Biochemist: This site on the sensory transduction protein regX3, from Candidatus Galacturonibacter soehngenii, mixes greasy helical side chains with charged ones. How does a nanobody cover the former while accommodating the latter?

The target sequence is: MSVGPLSLDRERCRAYKSGQEISLTGREFLLLSYLMENADKIISKERLYEQVWSEYSSICDNTIMVHIRHIREKIEDTPSTPQQLITVKGLGYKLKKRTD

The starting nanobody is: QVQLQESGGGLVQAGGSLRLSCAASGSTSRIIMTGWYRQAPGKEREFVAGIIARFMTLYADSVKGRFTISRDNAKNTVYLQMNSLKPEDTAVYYCAVGLEFDAGFLGRREEEYDYWGQGTQVTVSS

Predicted starting complex, target first:
């Protein structure tokens, strides 16, 4: 599947940005996969935890933020000013189909 | 400390359908993946289908398009809907769960699973 410059090969468990392979941990791969399946939708932290982690944990908020940061470091040109994986304050995260 | 109970196996004619269930009990909150494996007499156990997290599903090429894995989160139960069954699908089917996920193998290796069920027999007659 593809979302803008991002593509996934789910059978080989590999991710690419503009044709260049990017290395993801298992949880990063699952998180990016879920966001790509729901491109342009705002996904709450609670929904991400439910769908990607499958369990309640007192560390889940920090865990999601850390994983989002690590994915940004791998997919964004400038991770501190993300263009594709954005935070929608108070609501959650969104992976945009198109970057401006 | 996870116990798995498979059910739904049996005898069915070729072309028929069965639905297997894998009910998990015990310390289930950390389960991240559930896989179905099968072993025919005299053969190695092989991967059939897997579900990772609550959304990612995977299938062996031999069952793709005929089998569907799904999860009922409220019941801690994973199902394998098996349609268009063939005699070569005859095997003991095992469910297994893993508490850690490695992206390199997607739950397709037995070593990634921490707990295994006792198995349920599926027999497909011609």
């Amino acid at each position: 599947m593809s979302v803008g410059p991002l593509s996934l090969d789910r059978e080989r468990c590999r991710a690419y940005k503009s044709g260049q392979e990017i290395s993801l941990t298992g949880r990063e791969f699952l998180l990016l996969s879920y966001l790509m399946e729901n491109a342009d939708k705002i996904i709450s932290k609670e929904r991400l935890y439910e769908q990607v982690w499958s369990e309640y944990s007192s560390i889940c908020d920090n865990t999601i933020m850390v994983h989002i940061r690590h994915i940004r470091e791998k997919i964004e040109d400038t991770p501190s000013t993300p263009q594709q994986l954005i935070t929608v304050k108070g609501l959650g995260y969104k992976l945009k189909k198109r970057t401006d | 400390q996870v116990q798995l109970q498979e059910s739904g196996g049996g005898l069915v004619q070729a072309g028929g359908s069965l639905r297997l269930s894998c009910a998990a009990s015990g310390s289930t909150s950390r389960i991240i993946m559930t896989g179905w494996y099968r072993q025919a007499p005299g053969k190695e156990r092989e991967f059939v289908a897997g579900i990772i997290a609550r959304f990612m599903t995977l299938y062996a090429d031999s069952v793709k398009g005929r089998f569907t894995i799904s999860r009922d989160n409220a019941k801690n139960t994973v199902y394998l809907q098996m349609n268009s069954l063939k005699p070569e699908d005859t095997a003991v089917y095992y469910c297994a769960v893993g508490l850690e996920f490695d992206a390199g193998f997607l739950g397709r290796r037995e070593e990634e699973y921490d707990y295994w069920g006792q198995g349920t027999q599926v027999t497909v007659s011609s």

Structural biologist: Every structure and outcome here comes from computational prediction, with no assay behind it. Numbering runs sequentially along each chain, not by an antibody scheme. Initially, the binder's CDR2 lies against target Leu30 and nearby helical residues, while CDR3 reaches target Glu11, Cys13, Gly26 and Leu30. Each round tests a swap on the parent, meaning the best design so far.

Biochemist: Could I32L cost the binder some of its grip?

Structural biologist: No, the predicted grip stays as before. In CDR1, Ile32 only grazes target Arg27, Val52 and Ser54, whereas leucine rests against Arg27 and Leu30. The closer fit brings no evident benefit, so the parent keeps isoleucine.

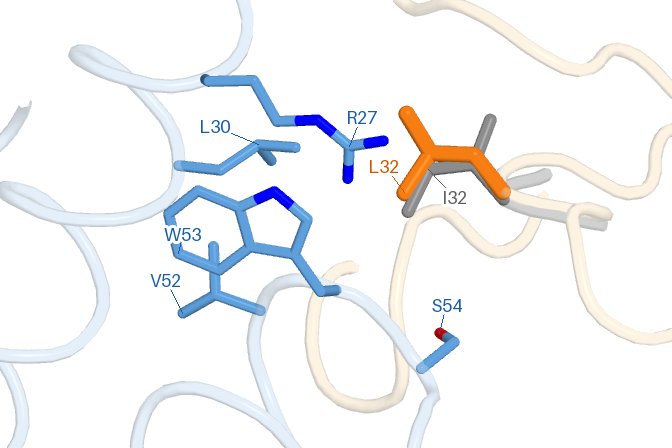
I32L is shown with the old side chain gray, the new one orange, and target residues including Arg27, Leu30 and Val52 blue. Each close-up shows one of several predicted models, with close polar atoms joined by dashes; the discussion ignores those that don't recur across predictions.

Biochemist: Which direction does affinity move with G104R?

Structural biologist: Nowhere; it is predicted to stay put. Gly104 in CDR3 brushes target Cys13, and even the much longer arginine only skims Arg12 and Cys13. Binder Arg54 gains a hydrogen bond to the backbone of target Ser54, but the swap is not kept.

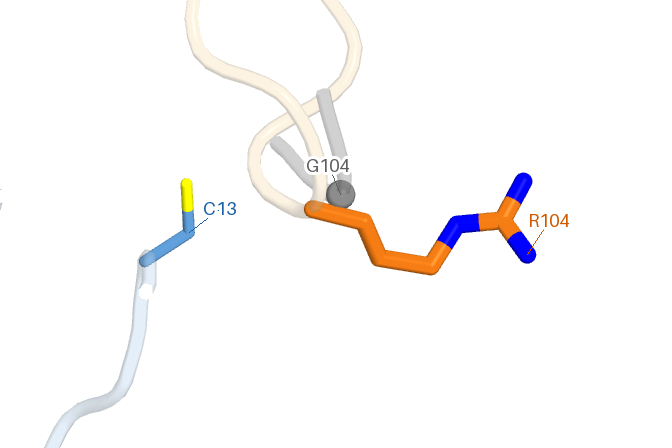
G104R is shown beside target Cys13.

Biochemist: I'm worried R30G might wreck binding. Should I be?

Structural biologist: No, it seems to leave modelled binding alone. Arg30 in CDR1 has no lasting contact to lose, and glycine makes only a glancing one with target Glu55. The parent stands.

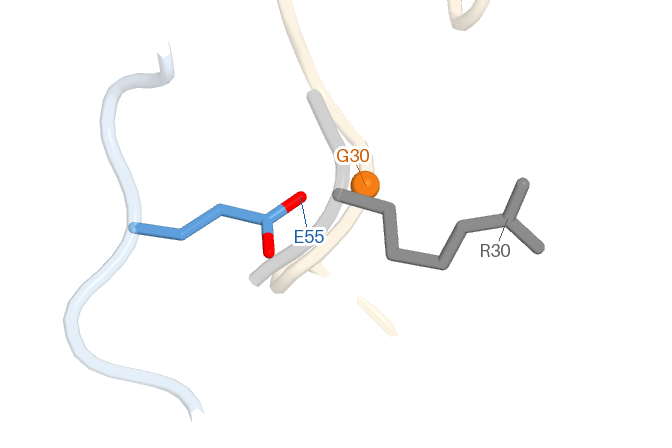
R30G is shown near target Glu55.

Biochemist: Would the S29R variant be a stronger or a weaker candidate?

Structural biologist: Neither; the prediction is about equivalent. This CDR1 serine skims target Ser54 and Glu55, and arginine skims Glu55 and Ser57. Opposite charges come close without forming a steady salt bridge, and serine stays.

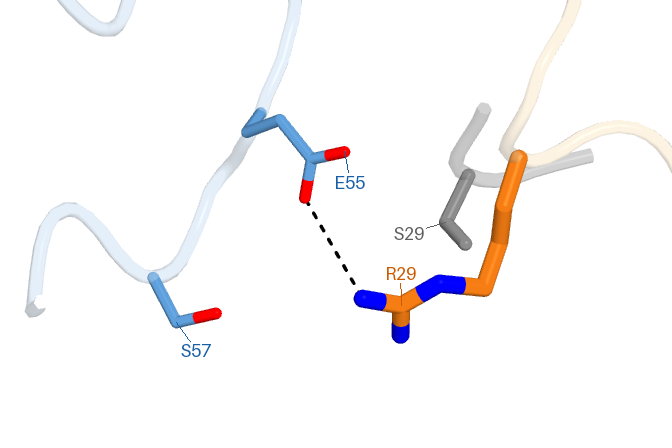
S29R is shown with target Glu55 and Ser57.

Biochemist: What's F55L likely to do to binding?

Structural biologist: Likely diminish it sharply, by the prediction. Phe55 in CDR2 lies against target Leu30, Ser33, Tyr34 and Glu37. With leucine, the binder cannot be placed reliably. Leucine is still hydrophobic, so I infer that this helical surface needs the ring's breadth and shape. Phenylalanine stays.

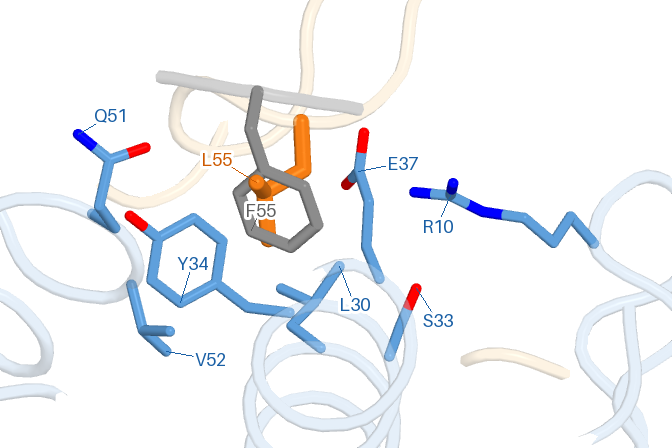
F55L is shown among target residues including Leu30, Ser33, Tyr34 and Glu37.

Biochemist: Could R54P loosen the binder's hold?

Structural biologist: Yes, the predicted hold loosens greatly. Arg54 in CDR2 forms a salt bridge with target Glu50 and a hydrogen bond to its backbone. It also leans on Glu50, Gln51 and Ser54, and shares a backbone-to-backbone hydrogen bond with Gln51. The proline variant has no trustworthy docked arrangement and is dropped. Proline lacks an amide hydrogen and restricts the backbone, either of which might upset that pairing.

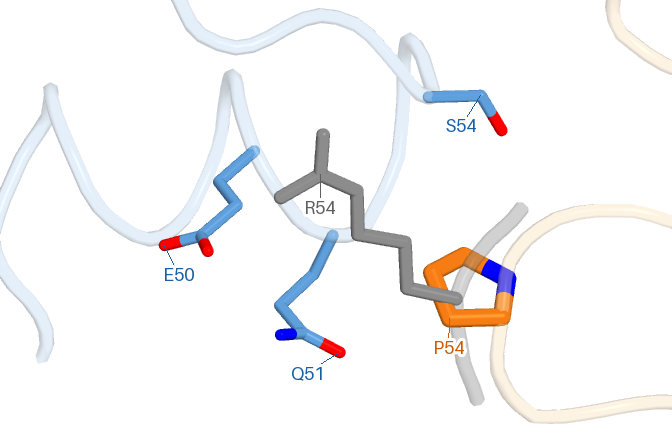
R54P is shown with target Glu50, Gln51 and Ser54.

Biochemist: Which way does affinity go with T57N?

Structural biologist: Computed affinity stays about level. Thr57 in CDR2 scarcely reaches target Arg10, and asparagine has no persistent partner. Little is lost or gained, so threonine remains.

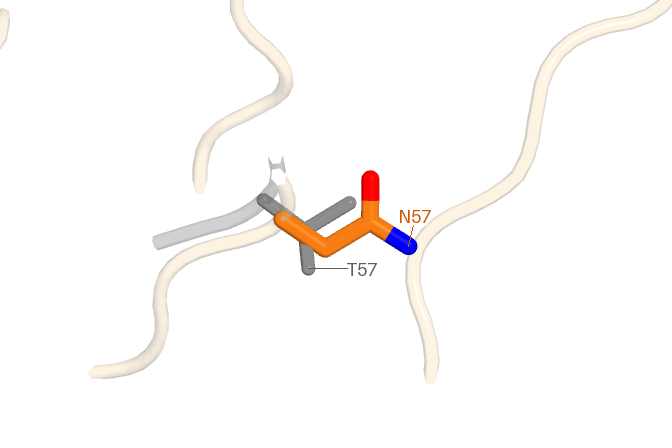
T57N is shown with no target residue near enough to draw.

Biochemist: Should I worry that R54W might spoil binding?

Structural biologist: Yes, binding is predicted to worsen. Tryptophan cannot reproduce arginine's salt bridge to target Glu50, and its rigid bulk may disturb the backbone pairing with Gln51. The modelled complex is too uncertain to establish a cause. The parent keeps arginine.

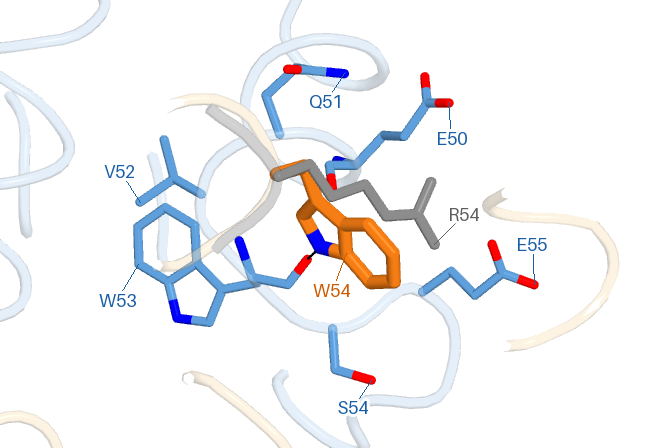
R54W is shown beside the target stretch from Glu50 to Glu55.

Biochemist: Would A103Y make a stronger or a weaker candidate?

Structural biologist: Stronger, the prediction suggests. Ala103 in CDR3 sits at the edge of contact with target Cys13, Leu24, Thr25, Gly26 and Phe29. Tyrosine settles against all of those but Gly26 and hydrogen-bonds to the backbone of Leu24. It plausibly fills space that alanine leaves empty while adding a polar anchor. This variant becomes the parent.

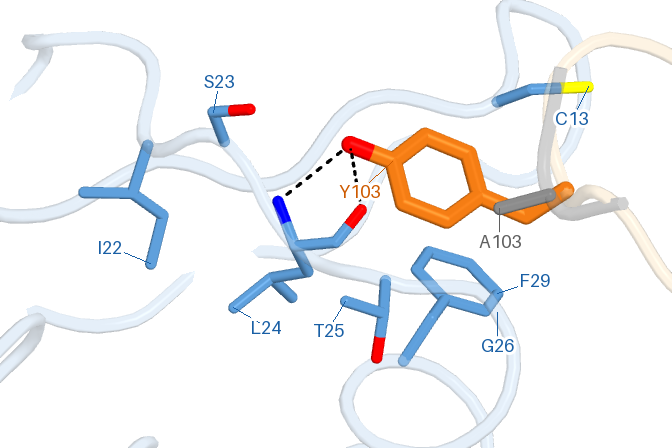
A103Y is shown with target residues including Cys13, Leu24, Thr25 and Phe29.

Biochemist: What's F101W likely to do?

Structural biologist: Likely diminish binding, as modelled. Phe101 in CDR3 covers target Gly26, Phe29 and Leu30. Tryptophan keeps these and adds Cys13, but its neighbours pay: binder Tyr103 loses target Thr25, binder Leu106 loses target Phe29, and binder Arg108 loses its hydrogen bond to the backbone of target Glu11. The larger ring may crowd the rest of the loop, and it is not adopted.

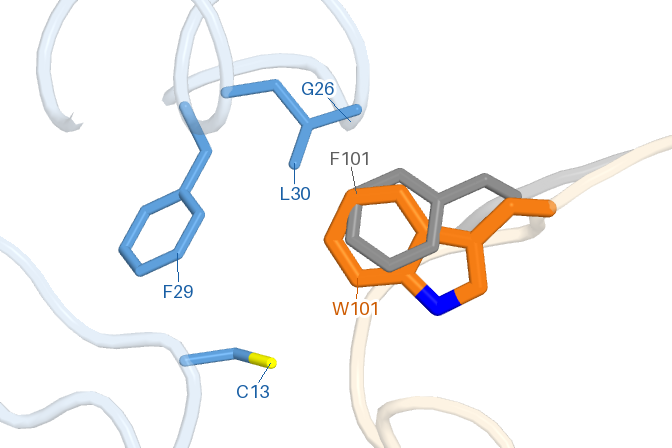
F101W is shown with target Cys13, Gly26, Phe29 and Leu30.

Biochemist: Could L58Y cost the binder some grip?

Structural biologist: Yes, the computed grip loosens. Leu58 in CDR2 has no regular contact with the target, while tyrosine lies against target Arg10. That added contact doesn't explain the decline. Leucine stays.

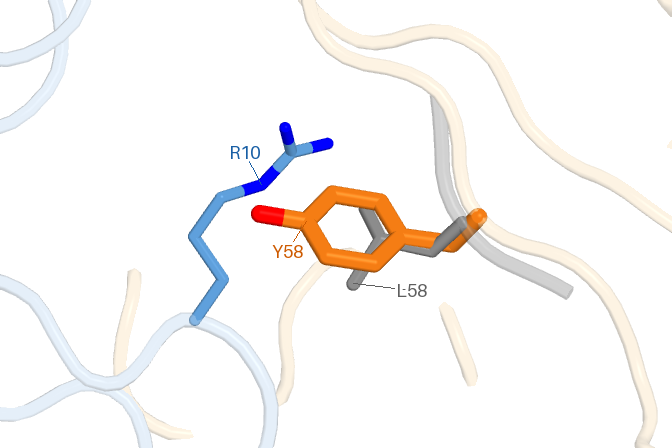
L58Y is shown beside target Arg10.

Biochemist: Which direction does affinity move with L106R?

Structural biologist: Upward, in the prediction. Leu106 in CDR3 nestles against target Arg10, Cys13 and Phe29. Arginine gives that up and sits near target Arg12, normally an unfavorable pairing of like charges. Elsewhere, binder Phe101 gains target Cys13, and binder Tyr103 trades its Cys13 contact for a hydrogen bond to target Glu21. Binder Phe55 loses target Val52, and binder Arg108 loses its bond to the backbone of target Glu11. The loop may be resettling favorably, though the contacts give no clear explanation. The new parent carries A103Y/L106R.

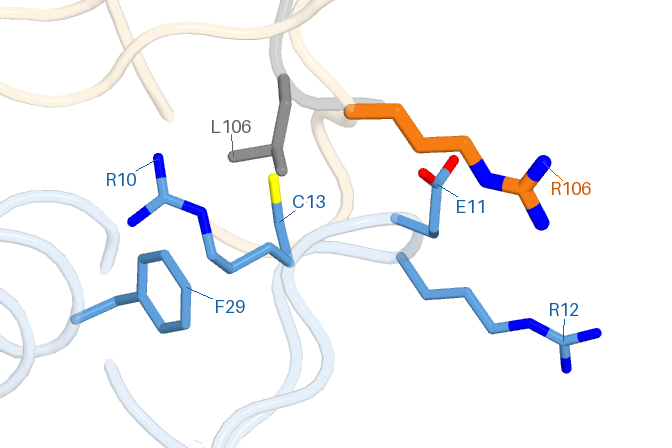
L106R is shown with target Arg10, Glu11, Arg12, Cys13 and Phe29.

Biochemist: I'm worried F55Y might hurt binding. Should I be?

Structural biologist: Yes, binding is expected to worsen. Tyrosine preserves the ring's contacts with target Leu30, Ser33, Tyr34 and Glu37, and adds hydrogen bonds to the backbones of Leu30 and Tyr34. However, binder Thr57 loses a backbone hydrogen bond to target Arg10. Perhaps accommodating the hydroxyl shifts CDR2, or stripping its water costs more than the new bonds repay. Phenylalanine is retained.

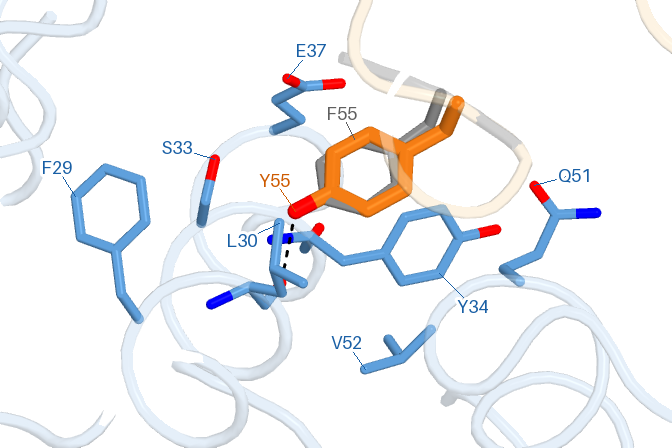
F55Y is shown among target residues including Leu30, Ser33, Tyr34 and Glu37.

Biochemist: Would the M56F variant be stronger or weaker?

Structural biologist: Stronger, it seems from the prediction. Met56 in CDR2 touches target Phe29 and Leu30; phenylalanine holds both and extends to Arg10 and Ser33. Binder Phe55 also picks up target Gln51, and binder Arg106 now rests against target Arg12, although binder Tyr103 loses its packing against target Leu24. A broad, rigid ring probably covers this patch better than a flexible chain. The swap joins the parent.

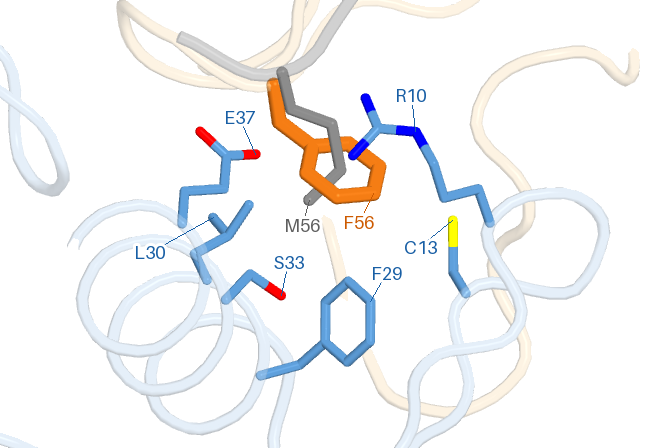
M56F is shown with target residues including Arg10, Phe29, Leu30 and Ser33.

Biochemist: What's F55R likely to do to binding?

Structural biologist: It is predicted to diminish it severely. Binder Phe55 now spans target Leu30, Ser33, Tyr34, Glu37, Gln51 and Val52, and with arginine no dependable complex emerges. Despite the nearby glutamate, a flexible, charged chain appears a poor substitute for a nonpolar ring. The parent is unchanged.

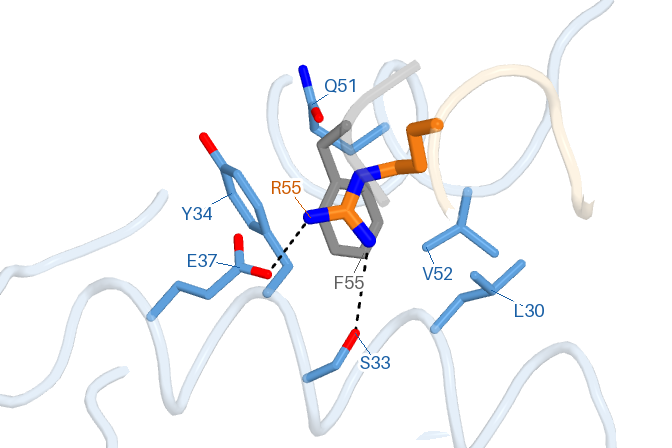
F55R is shown with target Leu30, Ser33, Tyr34, Glu37, Gln51 and Val52.

Biochemist: Could R54N cost the binder some of its hold?

Structural biologist: No, the predicted hold stays much as before. Asparagine gives up the salt bridge to target Glu50 and the packing against Glu50 and Ser54, yet still touches Gln51 and keeps the backbone pairing with it. So the charge looks dispensable, at least in this parent, and proline and tryptophan more likely suffer from their geometry. With nothing gained, arginine stays.

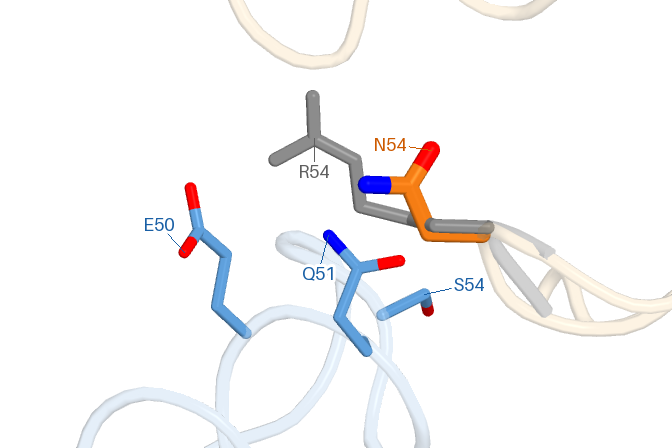
R54N is shown with target Glu50, Gln51 and Ser54.

Biochemist: Which design comes out best overall?

Structural biologist: The one carrying A103Y/L106R/M56F, which has a confidently modelled interface and is predicted to bind far better than the start.

Its sequence is: QVQLQESGGGLVQAGGSLRLSCAASGSTSRIIMTGWYRQAPGKEREFVAGIIARFFTLYADSVKGRFTISRDNAKNTVYLQMNSLKPEDTAVYYCAVGLEFDYGFRGRREEEYDYWGQGTQVTVSS

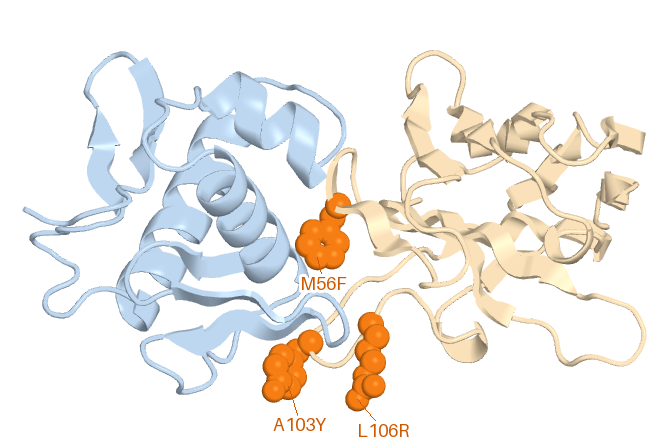
The whole final complex is shown with the target pale blue, the binder pale orange, and the side chains changed by A103Y/L106R/M56F as orange spheres.

Biochemist: So what does this target want from a binder?

Structural biologist: The predictions favor phenylalanines at binder positions 55, 56 and 101, together covering the helical surface around target Phe29, Leu30 and Ser33. The fit is particular: leucine and arginine at 55 are very costly, and tyrosine there or tryptophan at 101 loses ground despite making extra contacts. At binder position 54, they favor a residue compatible with backbone pairing to target Gln51, such as arginine or asparagine, and argue against tryptophan and especially proline.

In CDR3, they favor tyrosine at 103, which ends up hydrogen-bonded to target Glu21 with its earlier packing gone, and arginine at 106, for less certain reasons. Binder Arg108 finishes in a salt bridge with target Glu11, though no swap tests its worth. Tyrosine at binder position 58 is best avoided, and the swaps tried at the lightly engaged positions 29, 30, 32, 57 and 104 make little predicted difference.